Side-chain replacements in a minibinder for an archaeal Toprim domain protein

The starting design is a helical minibinder of 76 residues, modelled against a Toprim domain-containing protein from a Candidatus Bathyarchaeota archaeon.

Target sequence: MKLSHQRKEALNELKQLLCELDKYVDVVIVEGLRDVESVKALGCTANLDVLSHTGVNDFDLADELTAKYSNVLVLTDFDEEGLNLNKRFTGILEHKGAHVETGLRLRIGRLMAQIGVYAIESLDNIADTSV

Starting binder: MELYEFEGREYTLEELKEEGADLLEEVRKKMAAAGGNERIRERAFELIEEFIATYAGPVEELIEVMYQMAEFLREN

Computed backbone of the complex, before any changes:
């Protein structure tokens, strides 16, 4: 087996959390469209949007998002660059009055670490092998 | 390799998704530039939501949304 029992349990727990996300957040913001593919493959039910391919700066994107959404999960990668991006965009969103679900991000990050992945786009490969 | 037709050209799936991403960028720009024109802003937001919702789904649905985005850009 490519996954241990503990990693398989963490993956199932992550899938369950993702399929419930629409109950807790209005939108999940990922870095790009490949990340959209990965979280949907694991069952994400929440609305999604992306930081890339917007054609607008982060402040204007945040204006558009906060005009529509109140509770936001920012789900960038859990490497150094993704952590910095998360901190930056969370700050912009909170300044504009959105509630950012930082606890939920931390929970997802811990589950991803137990699975052994740090990039959101890597999740769809793990979902295929867990069967 | 399977090819898909969009606006008289043939694309691989990867190329089609890249074209869709370019259309998404242009729709987002139009939304940001709309000012107080609520009709344009609401339609642009709807198209953005539909594109992202279909991005990982059946290719026929993605292509349909891409045609709607292209029409929106020609009209606005």
């Amino acid at each position: 087996m490519k996954l241990s029992h503990q990693r398989k349990e963490a993956l199932n727990e992550l899938k369950q959390l993702l399929c419930e996300l629409d109950k807790y957040v209005d939108v999940v913001i990922v870095e790009g469209l490949r990340d959209v593919e990965s979280v949907k493959a694991l069952g994400c039910t929440a609305n999604l949007d992306v930081l890339s391919h917007t054609g607008v700066n982060d402040f204007d994107l945040a204006d558009e998002l906060t005009a529509k959404y109140s509770n936001v999960l920012v789900l960038t990668d859990f490497d150094e660059e993704g952590l910095n991006l998360n901190k930056r965009f969370t700050g912009i969103l909170e300044h504009k009055g959105a509630h950012v679900e930082t606890g939920l991000r931390l929970r997802i990050g811990r589950l991803m670490a137990q699975i052994g992945v740090y990039a959101i786009e890597s999740l769809d490969n793990i979902a295929d092998t867990s069967v | 390799m399977e090819l898909y037709e969009f606006e008289g050209r043939e694309y691989t799936l990867e190329e089609l998704k890249e074209e869709g991403a370019d259309l998404l960028e242009e729709v987002r720009k139009k939304m940001a530039a709309a000012g107080g024109n609520e009709r344009i802003r609401e339609r642009a937001f709807e198209l953005i939501e539909e594109f992202i919702a279909t991005y990982a789904g059946p290719v026929e649905e993605l292509i349909e949304v891409m045609y709607q985005m292209a029409e929106f850009l020609r009209e606005n």

The binder meets the target with its first two helices and the loop after the second. The first helix lies along the target loop from His53 to Val56 and forms salt bridges to the target's Glu37 and Asp49. The second reaches from the target's Lys68 and Tyr69 to a hydrophobic patch around Val36 and Leu48, and the following loop covers the target's Leu33 and Glu37.

All structures here are computed, and each change in binding is a model's prediction for that variant's interface, not a measurement. Replacements are always in the binder. Each design is built on and compared with the reference, the best design so far.

Design 1. Thr54Val/Gln68Leu changes residues in the second and third helices that have no steady target contact. In this model, the pair appears to leave the binder much worse at binding the target. No reliable bound arrangement emerges, and the contacts do not explain why.

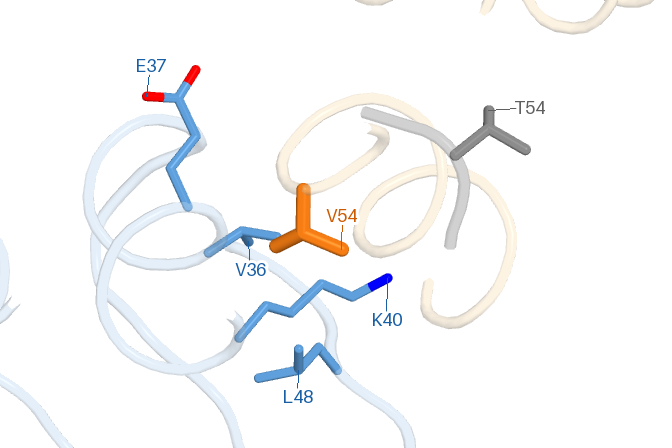
Thr54Val overlaid on the reference pose near the target's Val36, Glu37, Lys40 and Leu48, with the old side chain gray, the new one orange and target residues blue. Dashes in these pictures mark polar contacts in a single prediction; the text follows the consensus of the predictions, so the two can differ.

Design 2. Ala21Glu/Glu25Asp alters first-helix residues that rest against the target's His53, with Glu25 also meeting Gly55. Here the pair sharply lowers predicted binding. The model cannot place the binder with confidence. Added charge at 21 or shorter reach at 25 may suit this loop poorly.

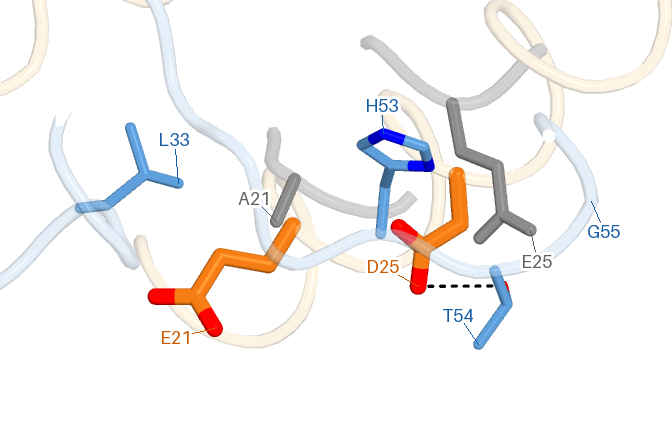
Ala21Glu/Glu25Asp beside the target's His53, Thr54 and Gly55.

Design 3. In Arg28Leu/Lys29Ser/Glu49Thr, the outgoing arginine pairs with the target's Asp49 and lies against its Thr54 and Val56. The lysine touches the target's Gly55, and the glutamate hydrogen-bonds to its Tyr69. Relative to the reference, this is predicted to be a far poorer binder. Its position is unresolved, plausibly because the shorter side chains cannot maintain those polar links.

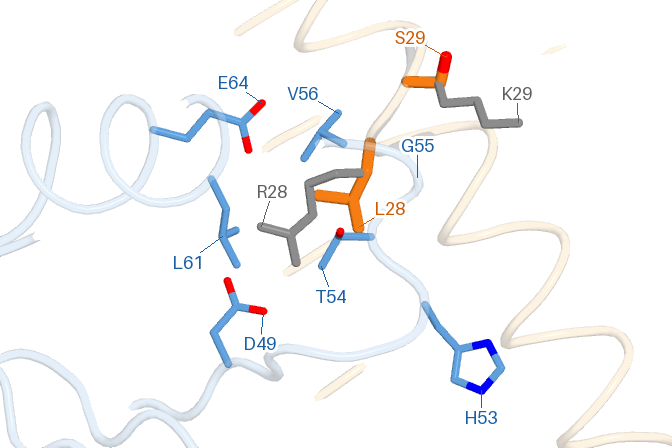
Arg28Leu/Lys29Ser overlaid on the reference pose near the target's Asp49, Thr54, Gly55 and Val56.

Design 4. Lys17Arg/Ala21Thr replaces the salt-bridge partner of the target's Glu37 and the alanine beside its His53. Introducing these is expected to lower binding greatly. No dependable pose is found. Arginine keeps the charge, so its different shape or threonine's helix-unfriendly branching may matter.

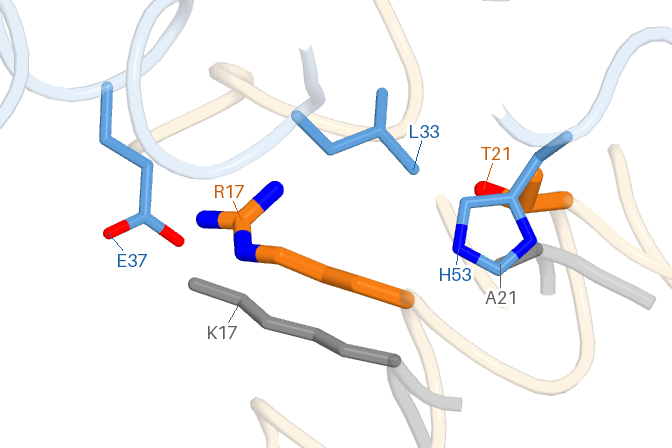
Lys17Arg/Ala21Thr overlaid on the reference pose near the target's Leu33, Glu37 and His53.

Design 5. Leu24Tyr/Ala56Asp changes a first-helix leucine that grazes the target's Val50 and His53, and a loop alanine against its Glu37. The pair appears to leave the modelled binder much worse at binding. Docking becomes uncertain. Aspartate could repel the target's Glu37, or tyrosine could crowd the interface.

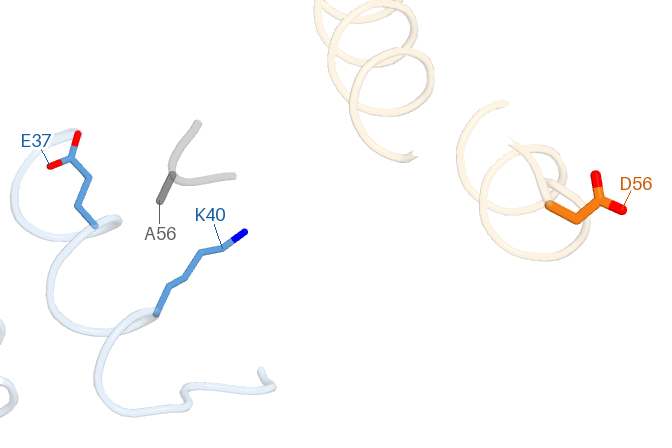
Ala56Asp overlaid on the reference pose near the target's Glu37 and Lys40.

Design 6. Glu25Leu/Glu49Asp replaces the glutamate lying along the target's His53 and Gly55 and the one bonded to its Tyr69. Here predicted binding holds about steady, and the reference stays. Leu25 meets the target's Thr54 and Gly55, while the binder's Ala21 leaves His53. The new aspartate forms a salt bridge with the target's Lys68, which may offset the lost hydrogen bond.

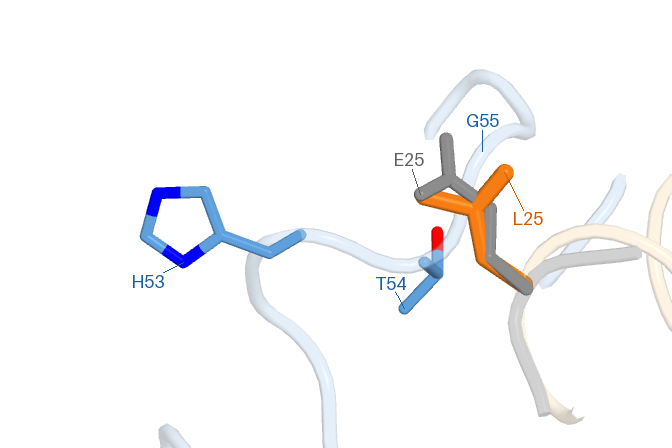
Glu25Leu beside the target's His53, Thr54 and Gly55.

Design 7. Met31Arg/Ala53Asp changes a first-helix methionine against the target's Glu64 and a second-helix alanine whose backbone bonds to its Lys40. Compared with the reference, the result is a far poorer binder in the model. It has no trustworthy pose. Both new charges look complementary to their target neighbours, so simple charge matching does not explain this.

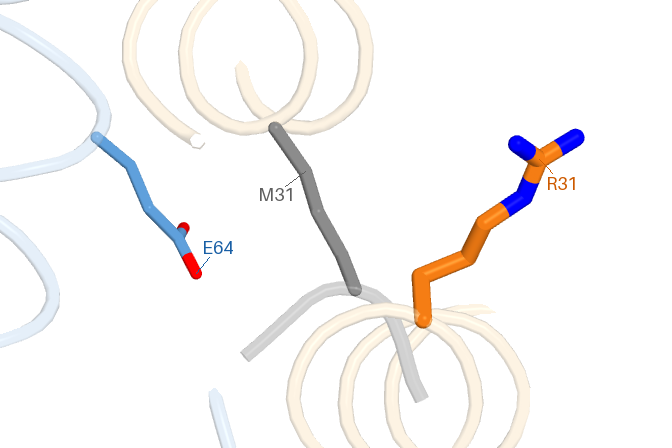
Met31Arg overlaid on the reference pose near the target's Glu64.

Design 8. Ala21Leu/Arg28Asn/Glu49Tyr replaces the residues meeting the target's His53, Asp49 and Tyr69, respectively. Introducing them is predicted to lower binding steeply. The binder finds no settled placement. As in design 3, the charges at binder positions 28 and 49 both disappear, a plausible shared cause.

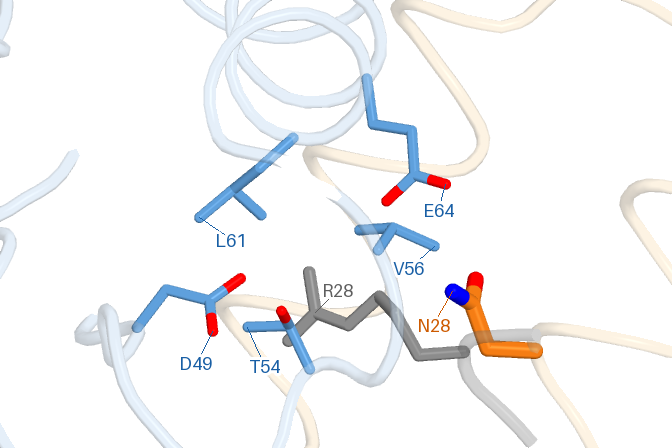
Arg28Asn overlaid on the reference pose near the target's Asp49, Thr54, Val56 and Glu64.

Design 9. Glu25Ile/Ile52Ala changes the glutamate along the target's His53 and Gly55 and the second-helix isoleucine against its Val36, Leu48 and Asp49. In this model, the pair appears to leave the binder better at binding, and it becomes the reference. Ile25 only brushes the target loop, Ala52 keeps just Leu48, and the binder's Ala21 loses His53. Thinner contacts do not explain the gain, though shedding a negative charge near an acidic target surface might help.

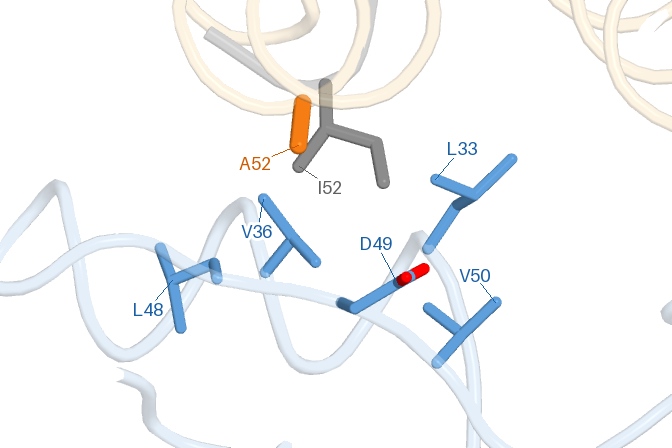
Ile52Ala beside the target's Val36, Leu48 and Asp49.

Design 10. Arg41Lys/Ala52Ile/Tyr55Trp changes an arginine that skims the target's Ala67, the alanine on its Leu48, and the loop tyrosine over its Leu33 and Glu37. Here the combination raises predicted binding and is carried forward. Lys41 makes no steady contact, and the restored Ile52 regains the target's Val36 and Asp49. Trp55 covers the target's Leu33, Val36 and Glu37, hydrogen-bonding to the Leu33 backbone and to Glu37, while the binder's Phe51 leaves Leu33. Fuller coverage of this patch probably helps, although no single replacement can be credited.

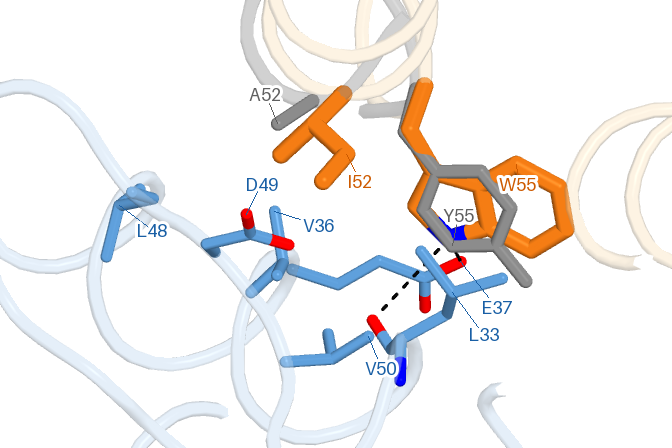
Ala52Ile/Tyr55Trp beside the target's Leu33, Val36, Glu37 and Leu48.

Design 11. Ala32Leu/Thr54Asp changes a first-helix alanine lightly touching the target's Val56 and Asp60, and a threonine just reaching its Lys40. Relative to the reference, this is predicted to be a much poorer binder. Leu32 presses against the target's Val56 and Asp60, Asp54 finds no steady partner, and the pose shifts. The binder's Lys29 loses Gly55, and its Trp55 loses the hydrogen bond to Glu37. The larger leucine may lever the binder out of place.

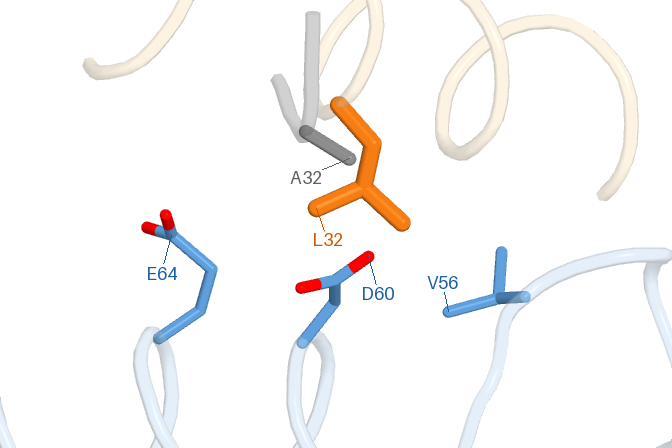
Ala32Leu beside the target's Val56, Asp60 and Glu64.

Design 12. Thr54Gln/Ala56Pro replaces that same threonine and the loop alanine against the target's Glu37. Introducing the pair is expected to raise binding, making this the new reference. The new residues keep their predecessors' contacts, but the backbone of the binder's Trp55 gains a hydrogen bond to the target's Lys40. Proline may stiffen the loop in a useful shape, or glutamine may steady the helix end.

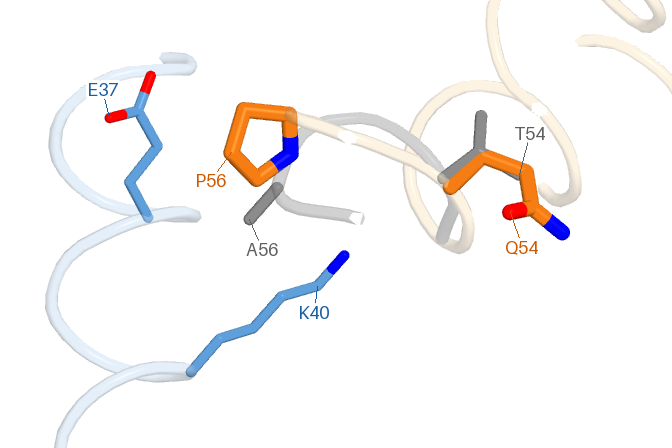
Thr54Gln/Ala56Pro beside the target's Glu37 and Lys40.

Design 13. Lys29Arg/Glu49Ala changes the residues meeting the target's Gly55 and Tyr69. In this model, the pair appears to leave the binder far worse at binding. No convincing pose remains. Alanine can make neither the hydrogen bond of glutamate nor the salt bridge of aspartate, a likely cost, though the arginine may contribute.

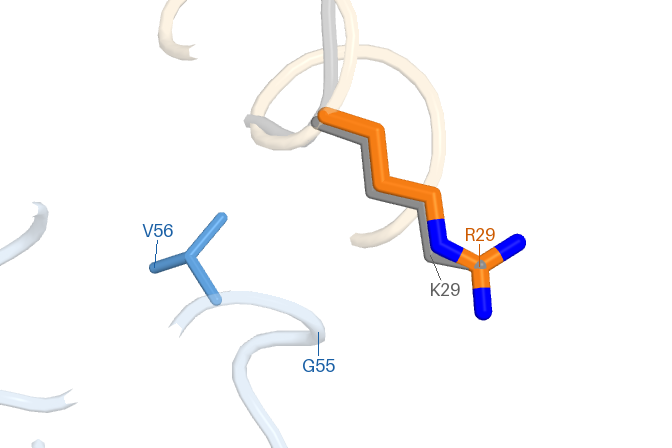
Lys29Arg overlaid on the reference pose near the target's Gly55 and Val56.

Design 14. Lys29His/Phe45Leu replaces the lysine at the target's Gly55 and the second-helix ring against its Lys68 and Tyr69. Here predicted binding falls sharply. His29 hydrogen-bonds to the target's Gly55 backbone, and the binder's Glu49 gains a salt bridge to Lys68, but Leu45 meets the target's Glu64 instead of Lys68 and Tyr69. The new polar links may not repay the lost aromatic packing.

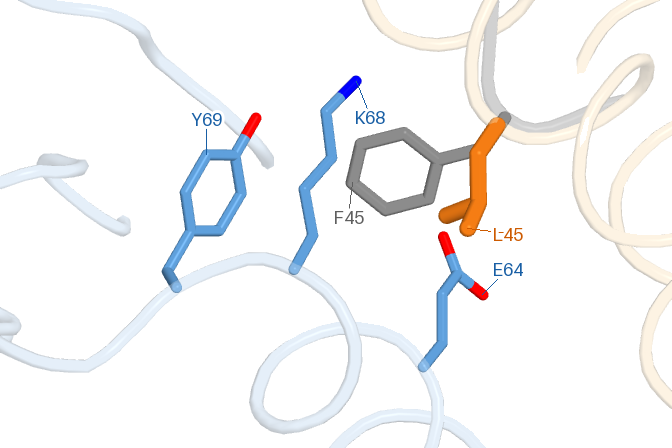
Phe45Leu beside the target's Glu64, Lys68 and Tyr69.

Design 15. Phe45His/Trp55Lys changes that same phenylalanine and the tryptophan spanning the target's Leu33, Val36 and Glu37. Against the reference, this makes a far poorer binder in the prediction. His45 keeps the old ring's partners. Lys55 forms a salt bridge with the target's Glu37 and still reaches Leu33 and Lys40, but loses Val36 and the bond to the Leu33 backbone. The binder's Phe51 returns to Leu33, and its Pro56 moves from Glu37 to Lys40. Reduced hydrophobic surface at either replaced position could be responsible.

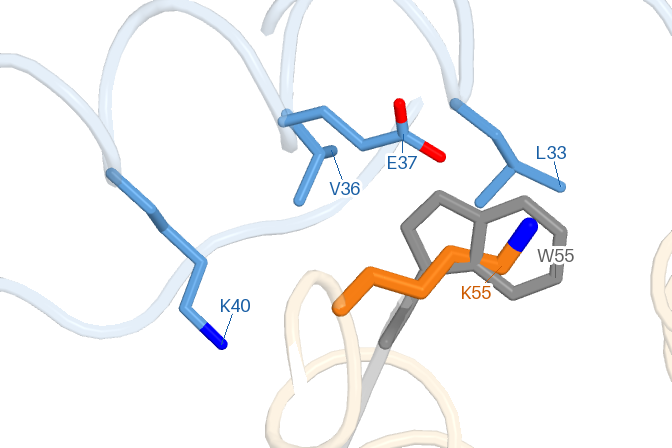
Trp55Lys beside the target's Leu33, Val36, Glu37 and Lys40.

Design 16. Ala53Arg/Gln54Arg changes the alanine whose backbone bonds to the target's Lys40 and the glutamine that grazes it. Introducing both is expected to leave binding essentially intact, and the reference stays. The contacts are unchanged, probably because a backbone bond needs no particular side chain.

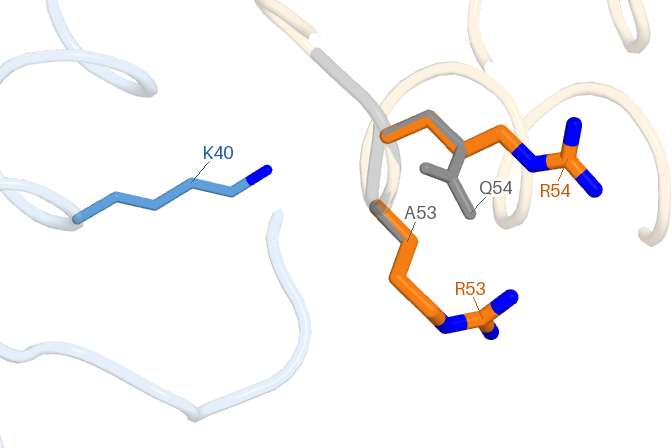
Ala53Arg/Gln54Arg beside the target's Lys40.

The best overall is design 12, with a confidently modelled interface and far better predicted binding than the start. It carries Glu25Ile/Arg41Lys/Thr54Gln/Tyr55Trp/Ala56Pro.

Final binder: MELYEFEGREYTLEELKEEGADLLIEVRKKMAAAGGNERIKERAFELIEEFIAQWPGPVEELIEVMYQMAEFLREN

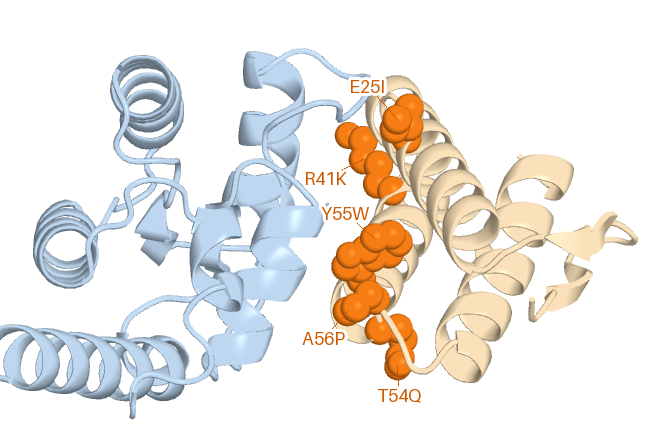
The final complex, with the target pale blue, the binder pale orange and side chains that differ from the start as orange spheres.

The predictions favor covering the target's Leu33, Val36 and Leu48 with tryptophan at binder position 55 and isoleucine at 52, although alanine at 52 is tolerated. Proline at 56 accompanies a backbone arrangement that accepts hydrogen bonds from the target's Lys40. On the first helix, they favor Lys17 opposite the target's Glu37, Arg28 between its Asp49 and Glu64, and Ile25, Lys29 and Ala32 along its loop. Near the target's Lys68 and Tyr69, they favor phenylalanine at binder position 45 and an acidic residue at 49.

They disfavor designs that remove the charge at binder positions 28 or 49, enlarge the alanines at 21 or 32, give up the hydrophobic rings at 45 or 55, or put aspartate at 53, 54 or 56. Since every design combines replacements, these preferences remain inferences for any single position.